# Substitutions in a minibinder against a PIG-L family deacetylase

The target was a PIG-L family deacetylase from unclassified Acidobacteriota, possibly a single domain of the protein. Its site combined a β-sheet with neighbouring helices and loops.

Target sequence: MGDLVELLKKLQPTEIYVTDGTDGHIDHRAAFWFVRDAAKQVGYKGALYTYLVHGLPAWPFPTGVTPKQPFESRKVDGEVVPRGLPWPPPRRVPLTPEQAERKLKSIQAHNIPVVGMPEHQREMESFVKSEEVFWTPLAGSR

Starting 63-residue binder: MKKIEIYEIKNKKIGALLAVLIKKEEGGKIKNRLIISPISKKERKKIKKFASFLLSFFQSLIS

In silico complex, binder last:
Amino acid sequence: MGDLVELLKKLQPTEIYVTDGTDGHIDHRAAFWFVRDAAKQVGYKGALYTYLVHGLPAWPFPTGVTPKQPFESRKVDGEVVPRGLPWPPPRRVPLTPEQAERKLKSIQAHNIPVVGMPEHQREMESFVKSEEVFWTPLAGSR
Amino acid sequence: MKKIEIYEIKNKKIGALLAVLIKKEEGGKIKNRLIISPISKKERKKIKKFASFLLSFFQSLIS
Repeated sequence: MGDLVELLKKLQPTEIYVTDGTDGHIDHRAAFWFVRDAAKQVGYKGALYTYLVHGLPAWPFPTGVTPKQPFESRKVDGEVVPRGLPWPPPRRVPLTPEQAERKLKSIQAHNIPVVGMPEHQREMESFVKSEEVFWTPLAGSR
Repeated sequence: MKKIEIYEIKNKKIGALLAVLIKKEEGGKIKNRLIISPISKKERKKIKKFASFLLSFFQSLIS
């Protein structure tokens, strides 16, 4: 907390990007909480965007490396995915084919946590789409 | 465009990556994009060059 408050004061960001508060991983939710609290403490007036890593019950869609397709919503077991977030995302930023390829190569080259679990590697590679998407936190959305 | 990696200092040594700041000018406006590291301290021990990964993962933010 204190380190993040000092960071915001010193760096004066205009945009902050953090994992969303609806993320399925507790550490990703905690990151959102710390950023929200630090931003409030310093009176941050810039933009706050979130991204989703572990969406519930499953994310992202379509599954697999699909650099020519956007992210998609789905119904999984009667639930609209991603759970707890508006669709469409309020910010969608197109990628060039070259950007999508660089992203794929980066994911493949870095040891992602739990290396040696092919299903996890495949999940991370599924973030390679024709775009990147971000949400904004809403009042009362946690 | 300028990219700044922000690390915690632990026992007077560089510790875990906290964030990456991207300083960019678009259309005459300064955009200082701060990307908060999503990885816990435990997971960071397993990822080499995490700052490079984080920057490459967010292609829309770096170009």

The binder's third strand paired with the target backbone around Glu15 and Tyr17, while its second helix ran from target His110 toward Glu132 and Phe134. All structures and binding effects here were computed, and only experiments could confirm them. Each mutant was built on the best design so far, called the reference, and compared with it.

## I47A

Ile47, in the binder's second helix, rested against target Pro113. Shortening it to alanine was predicted to be neutral. Ala47 kept no consistent contact, suggesting that the proline contact was dispensable.

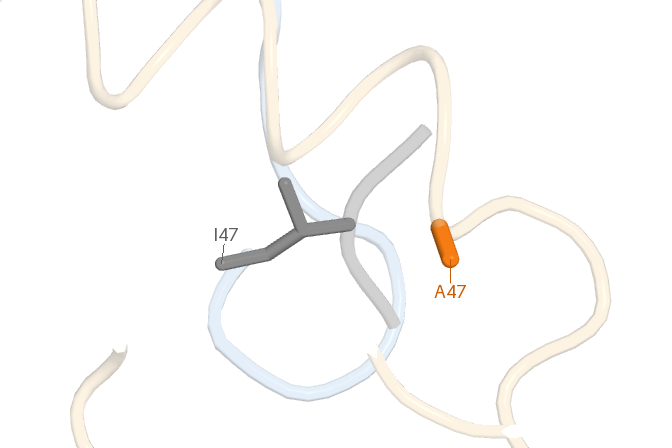
I47A with the old binder overlaid on the new pose, old side chain gray and new orange; target residues, blue in other close-ups, are too distant to appear. The close-ups each come from a single predicted structure, whose polar contacts are dashed; the discussion ignores those that don't recur across predictions.

## L61W

Binder Leu61, late in the second helix, lay against target Tyr17 and Phe134. Predicted binding was weaker with tryptophan. Trp61 kept both partners and reached target Val93, but binder Phe57 lost its backbone hydrogen bond to target Lys103, so the bulky ring may have displaced the helix.

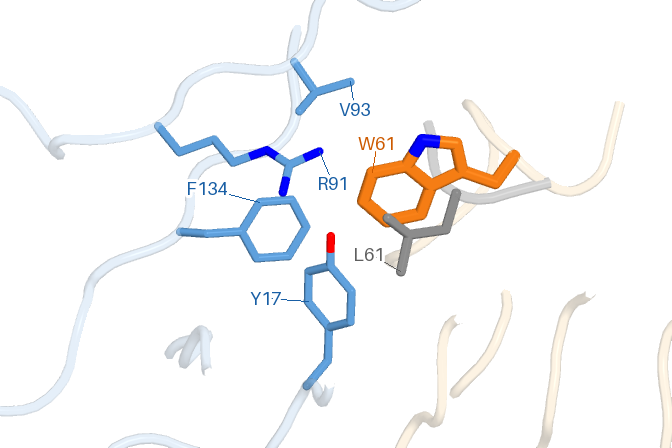
L61W beside target Tyr17, Arg91, Val93 and Phe134.

## F58M

In the same helix, binder Phe58 met the rings of target Tyr51 and Phe134. Methionine decreased predicted affinity. It retained both contacts and added target Tyr17, but a flexible chain probably fitted this aromatic patch less well than a rigid ring.

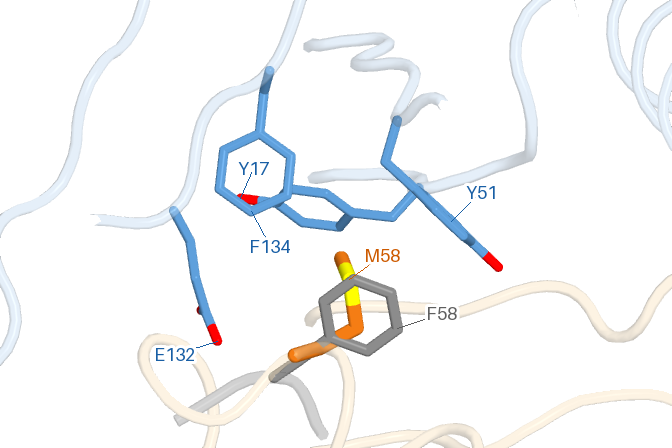
F58M among target Tyr17, Tyr51, Glu132 and Phe134.

## S63Q

The binder's last residue, Ser63, only grazed target Gln99. The glutamine mutant was inferior by the score. Its contact remained marginal, and although the salt bridge from binder Lys31 to target Glu15 disappeared, nothing local explained the result.

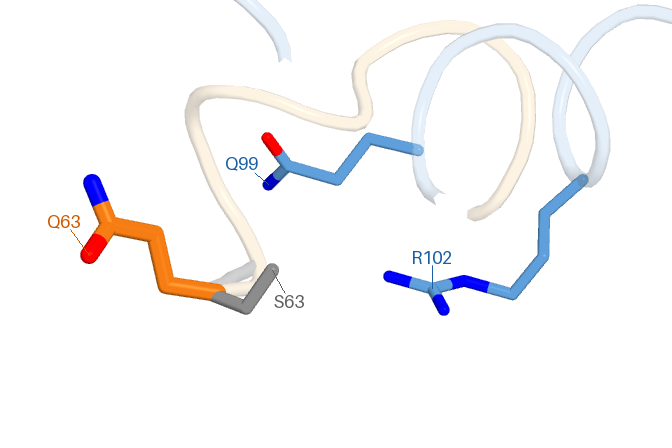
S63Q near target Gln99 and Arg102.

## L21Y/I36V

Leu21, on the binder's second strand, touched target Leu11, while Ile36, on the third, contacted target Ile16, Val18 and Val35 and paired with the Tyr17 backbone. Together, the substitutions were predicted to be deleterious.

Tyr21 added target Pro13 and a hydrogen bond to the Leu11 backbone. Val36 stayed paired and gained a backbone hydrogen bond to target Tyr51, but lost Ile16. Poorer hydrophobic filling may have outweighed the gains, though neither substitution was tested alone.

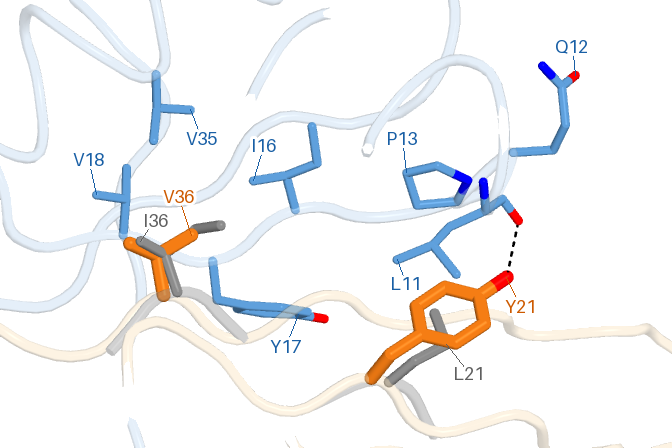
L21Y/I36V with target residues including Leu11, Pro13, Ile16, Val18 and Val35.

## K49R

Lys49, in the binder's second helix, hydrogen-bonded through its backbone to target His110. Arginine weakened predicted binding. That bond persisted, and the contacts offered no clear cause.

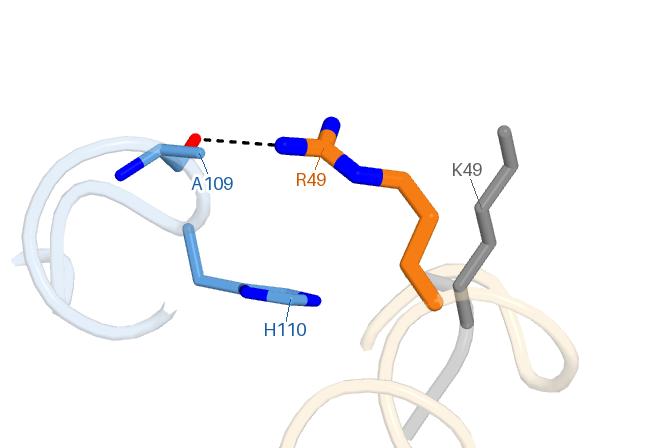
K49R beside target Ala109 and His110.

## R33E/S52T

Arg33, on the binder's pairing strand, formed a salt bridge with target Glu15 and touched Tyr17, near the like-charged Arg91. Binder Ser52, in the second helix, brushed target Ser106 and His110. Predicted affinity decreased sharply for the double mutant, which could not be placed reliably on the target. Repulsion between binder Glu33 and target Glu15 was a plausible cause, but Thr52 may have contributed.

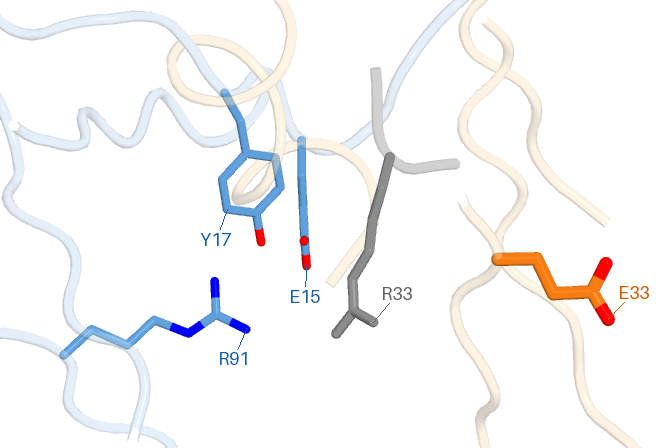
R33E overlaid on the earlier pose, with target Glu15, Tyr17 and Arg91.

## I47V

Valine replaced binder Ile47, the neighbour of target Pro113. This mutant was inferior by the score. It lost the proline contact, but so had the neutral alanine mutant, so the difference may instead have reflected valine's lower helix propensity.

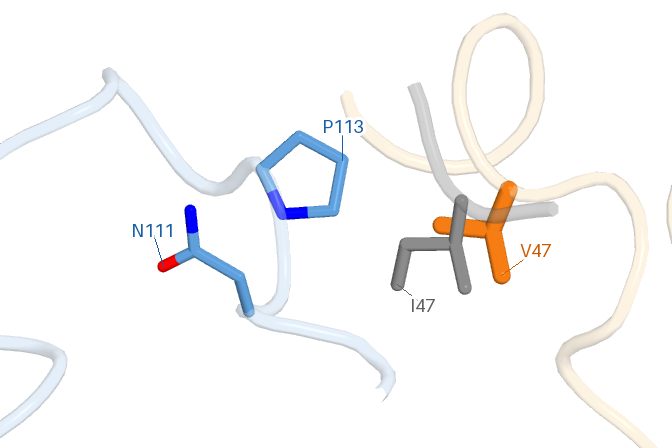
I47V near target Asn111 and Pro113.

## S60G

Near the end of the second helix, binder Ser60 touched target Val93 and hydrogen-bonded to Glu132 through both side chain and backbone. Predicted binding was stronger with glycine, and this mutant became the reference.

Gly60 kept only the backbone bond, while binder Asn32 and Ile36 gained hydrogen bonds to target Gln12 and Tyr51, respectively. Both additions had also appeared in inferior mutants, so relief of crowding or backbone strain seemed a likelier explanation.

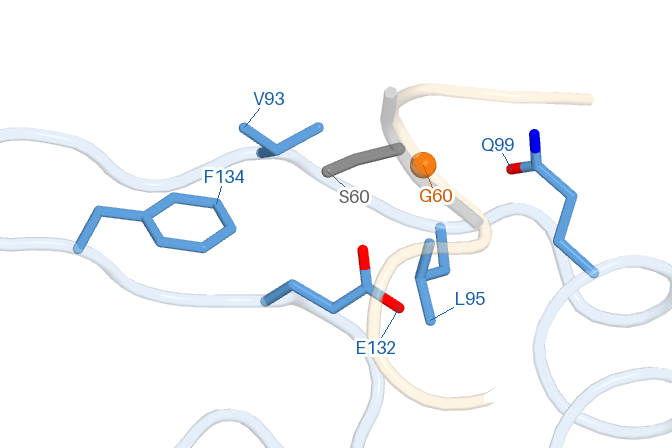
S60G with target Val93, Leu95, Gln99, Glu132 and Phe134.

## L34N

Binder Leu34, midway along the pairing strand, leaned on target Pro13 and shared backbone hydrogen bonds with Glu15 and Tyr17. Asparagine was predicted to be severely deleterious, and no dependable bound arrangement emerged. A polar residue with low strand propensity probably undermined both packing and pairing.

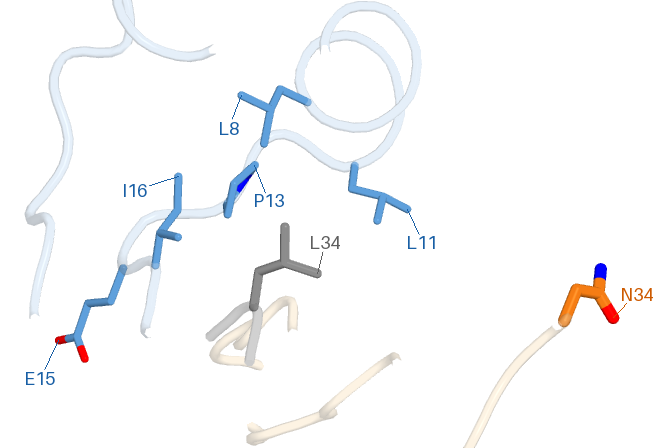
L34N overlaid on the earlier pose, with target Leu8, Leu11, Pro13, Glu15 and Ile16.

## S37Y

Farther along that strand, binder Ser37 scarcely reached target Tyr51. Tyrosine increased predicted affinity and joined S60G in the reference.

Tyr37 packed against target Thr19, His28 and Tyr51 and hydrogen-bonded to His28, apparently filling space that serine had left empty. The binder also shifted, its Tyr7 replacing its Ile6 against target Leu7 and Leu11, so the benefit may have extended beyond the new ring.

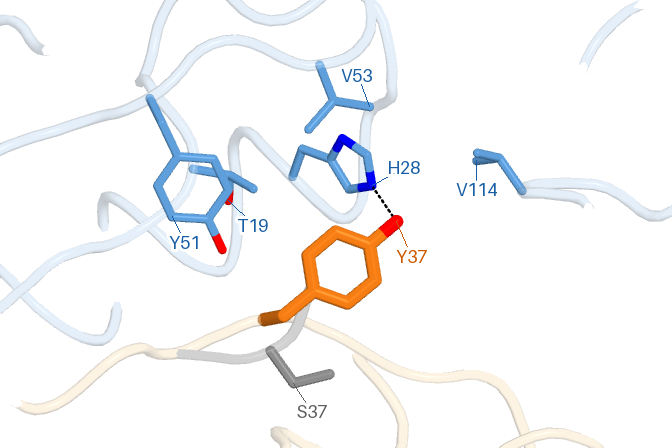
S37Y among target Thr19, His28, Tyr51, Val53 and Val114.

## S63N

Binder Ser63 still lay at the fringe of target Gln99. Asparagine left predicted binding about the same and was not retained. It made no lasting contact, as might be expected of a loose chain end.

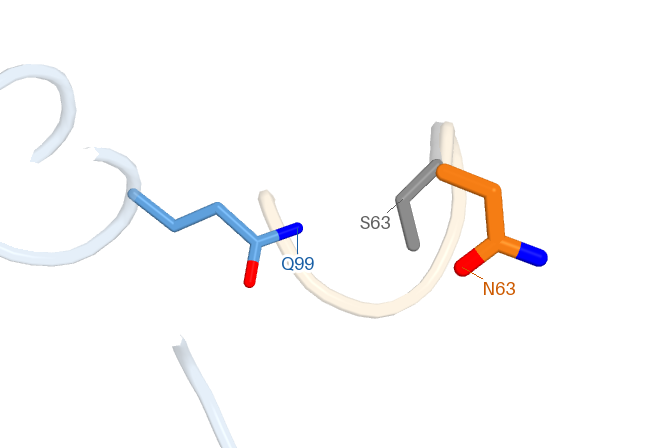
S63N near target Gln99.

## I35Y/S52T

Binder Ile35, on the pairing strand, lightly touched target Tyr17 and Tyr51, and binder Ser52 skimmed target His110. Predicted binding was far weaker after both were replaced.

Tyr35 contacted target Tyr17, and Thr52 hydrogen-bonded to the target His110 backbone. However, the binder moved, and its Tyr7 and Ile9 lost contacts gained with S37Y, which may have been the cost. Both mutants containing S52T fared very poorly, but neither isolated it.

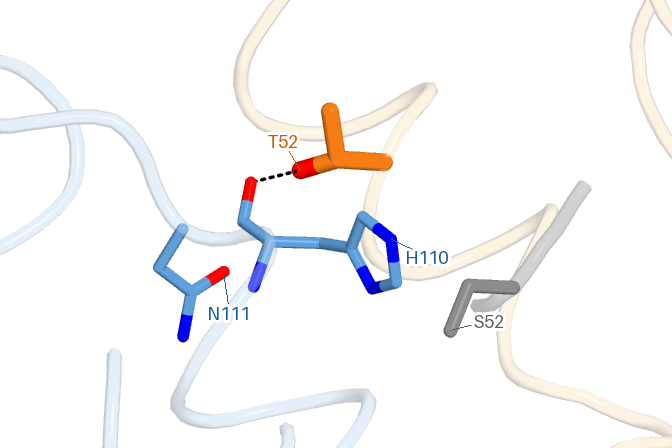
S52T with target His110 and Asn111, the old binder overlaid on the new pose.

## N11V

Asn11, on the binder's first strand, sat against target Phe34. Valine was predicted to be neutral, leaving the reference unchanged. It touched the same ring, suggesting that this contact tolerated either polarity.

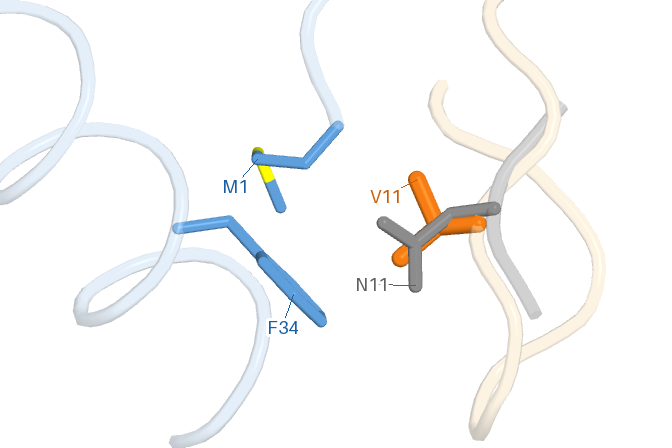
N11V beside target Met1 and Phe34.

## N32L

Binder Asn32 touched target Pro13 and paired with the backbone of Thr14 and Glu15. Predicted affinity hardly changed with leucine, which was not carried forward. All these contacts survived, probably because the hydrogen bonds relied on the binder's main chain.

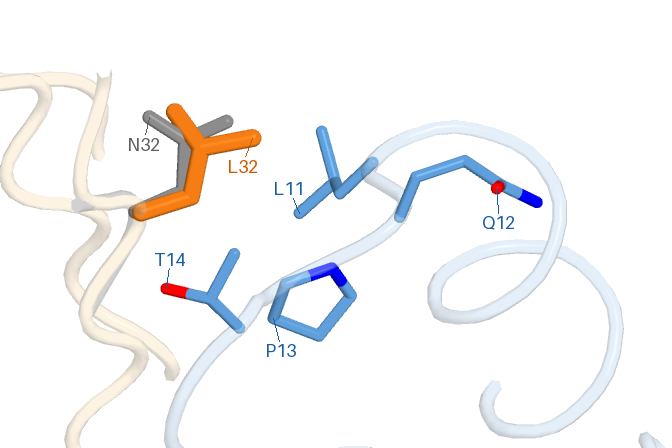
N32L alongside target Leu11, Gln12, Pro13 and Thr14.

## Y37W

Binder Tyr37 contacted target Thr19, His28 and Tyr51. Tryptophan was about equal by the score, so tyrosine stayed. Trp37 lay against target Tyr51 and Val53 without the His28 hydrogen bond, implying that aromatic bulk mattered more than the hydroxyl.

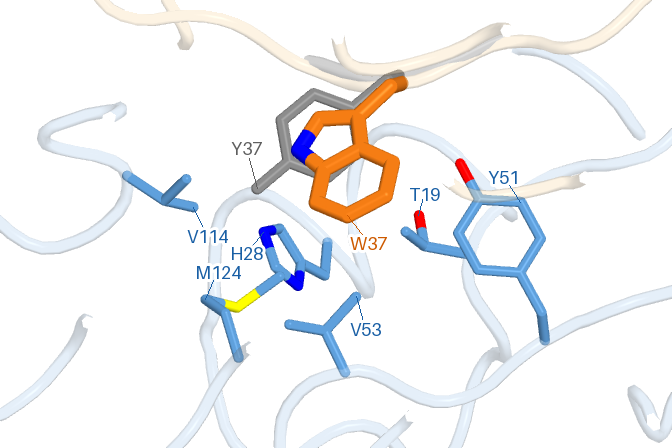
Y37W with target residues including Thr19, His28, Tyr51 and Val53.

## F50M/Q59Y

In the second helix, binder Phe50 had no regular target partner. Binder Gln59 touched target Gln99 and Lys103, hydrogen-bonded to Arg102, and made backbone bonds to Gln99 and Glu132. The pair of substitutions was predicted to be beneficial and entered the reference.

Met50 remained outside the interface. Tyr59 kept the Glu132 bond and lay against target Gln99, Arg102 and Lys103, whose long side chains could plausibly support a ring. That suggested a role for the tyrosine, although an indirect effect of Met50 could not be excluded.

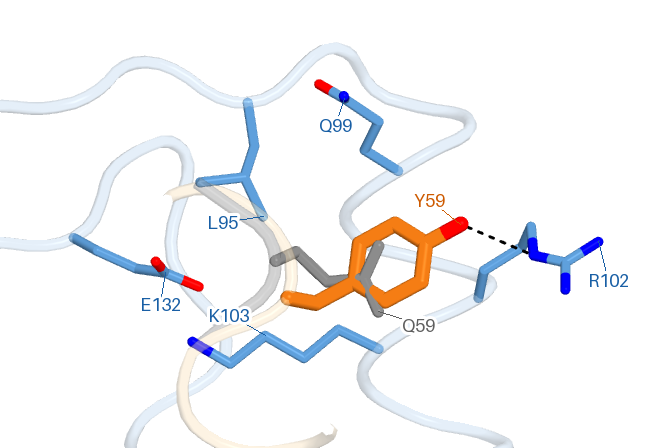
Q59Y among target Leu95, Gln99, Arg102, Lys103 and Glu132.

## I35A/F57N

Binder Ile35 now rested on target Tyr17, while binder Phe57 contacted target Phe127 and made a backbone hydrogen bond to Lys103. The double substitution greatly decreased predicted affinity. Ala35 and Asn57 made only glancing contacts, so lost hydrophobic packing at either or both positions was the likely cause.

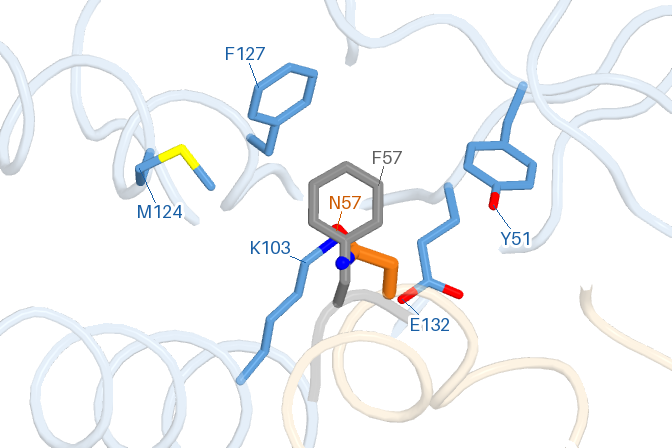
F57N with target Tyr51, Lys103, Met124, Phe127 and Glu132.

## F58M in the later reference

Binder Phe58 still lay against target Tyr51 and Phe134. This time, methionine made predicted binding much weaker. Met58 kept both partners, but binder Tyr37, Phe53 and Ser56 lost packing against target His28, His110 and Ser106, respectively. The ring may therefore have helped seat the wider interface.

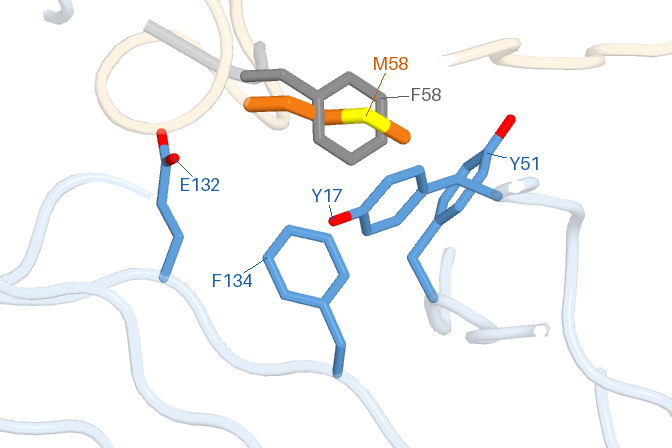
F58M beside target Tyr17, Tyr51, Glu132 and Phe134.

## S37Y/F50M/Q59Y/S60G

The best design carried these four substitutions. It was far superior to the start by the score, and its interface was predicted with confidence.

Final sequence: MKKIEIYEIKNKKIGALLAVLIKKEEGGKIKNRLIIYPISKKERKKIKKMASFLLSFFYGLIS

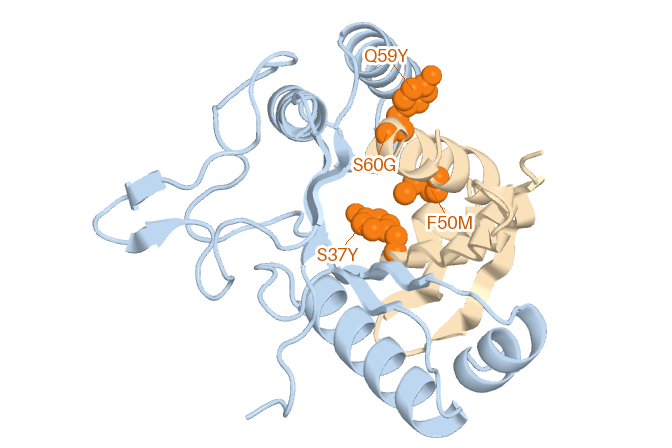
The final complex, target pale blue and binder pale orange, with side chains that differ from the start as orange spheres.

The predictions favored a binder strand, residues 32 to 36, paired with the target backbone from Thr14 to Tyr17. It carried hydrophobic Leu34 and Ile36, with Arg33 opposite target Glu15, and was followed by a large aromatic at position 37 against target Tyr51. Binder positions 11 and 32 tolerated the hydrophobic replacements tried.

In the second helix, they favored Phe58 and Leu61 against the target's aromatic patch around Phe134, glycine at position 60, and Tyr59 together with Met50. Binder Phe53 and Phe57 supplied further packing against target Met124 and Phe127.

They disfavored asparagine at binder position 34, methionine at 58 and tryptophan at 61, along with I47V, K49R and S63Q for less evident reasons. R33E/S52T, I35Y/S52T, I35A/F57N and L21Y/I36V were disfavored as pairs. Overall, preserved strand pairing and well-fitted nonpolar side chains appeared to matter more to predicted binding than added hydrogen bonds.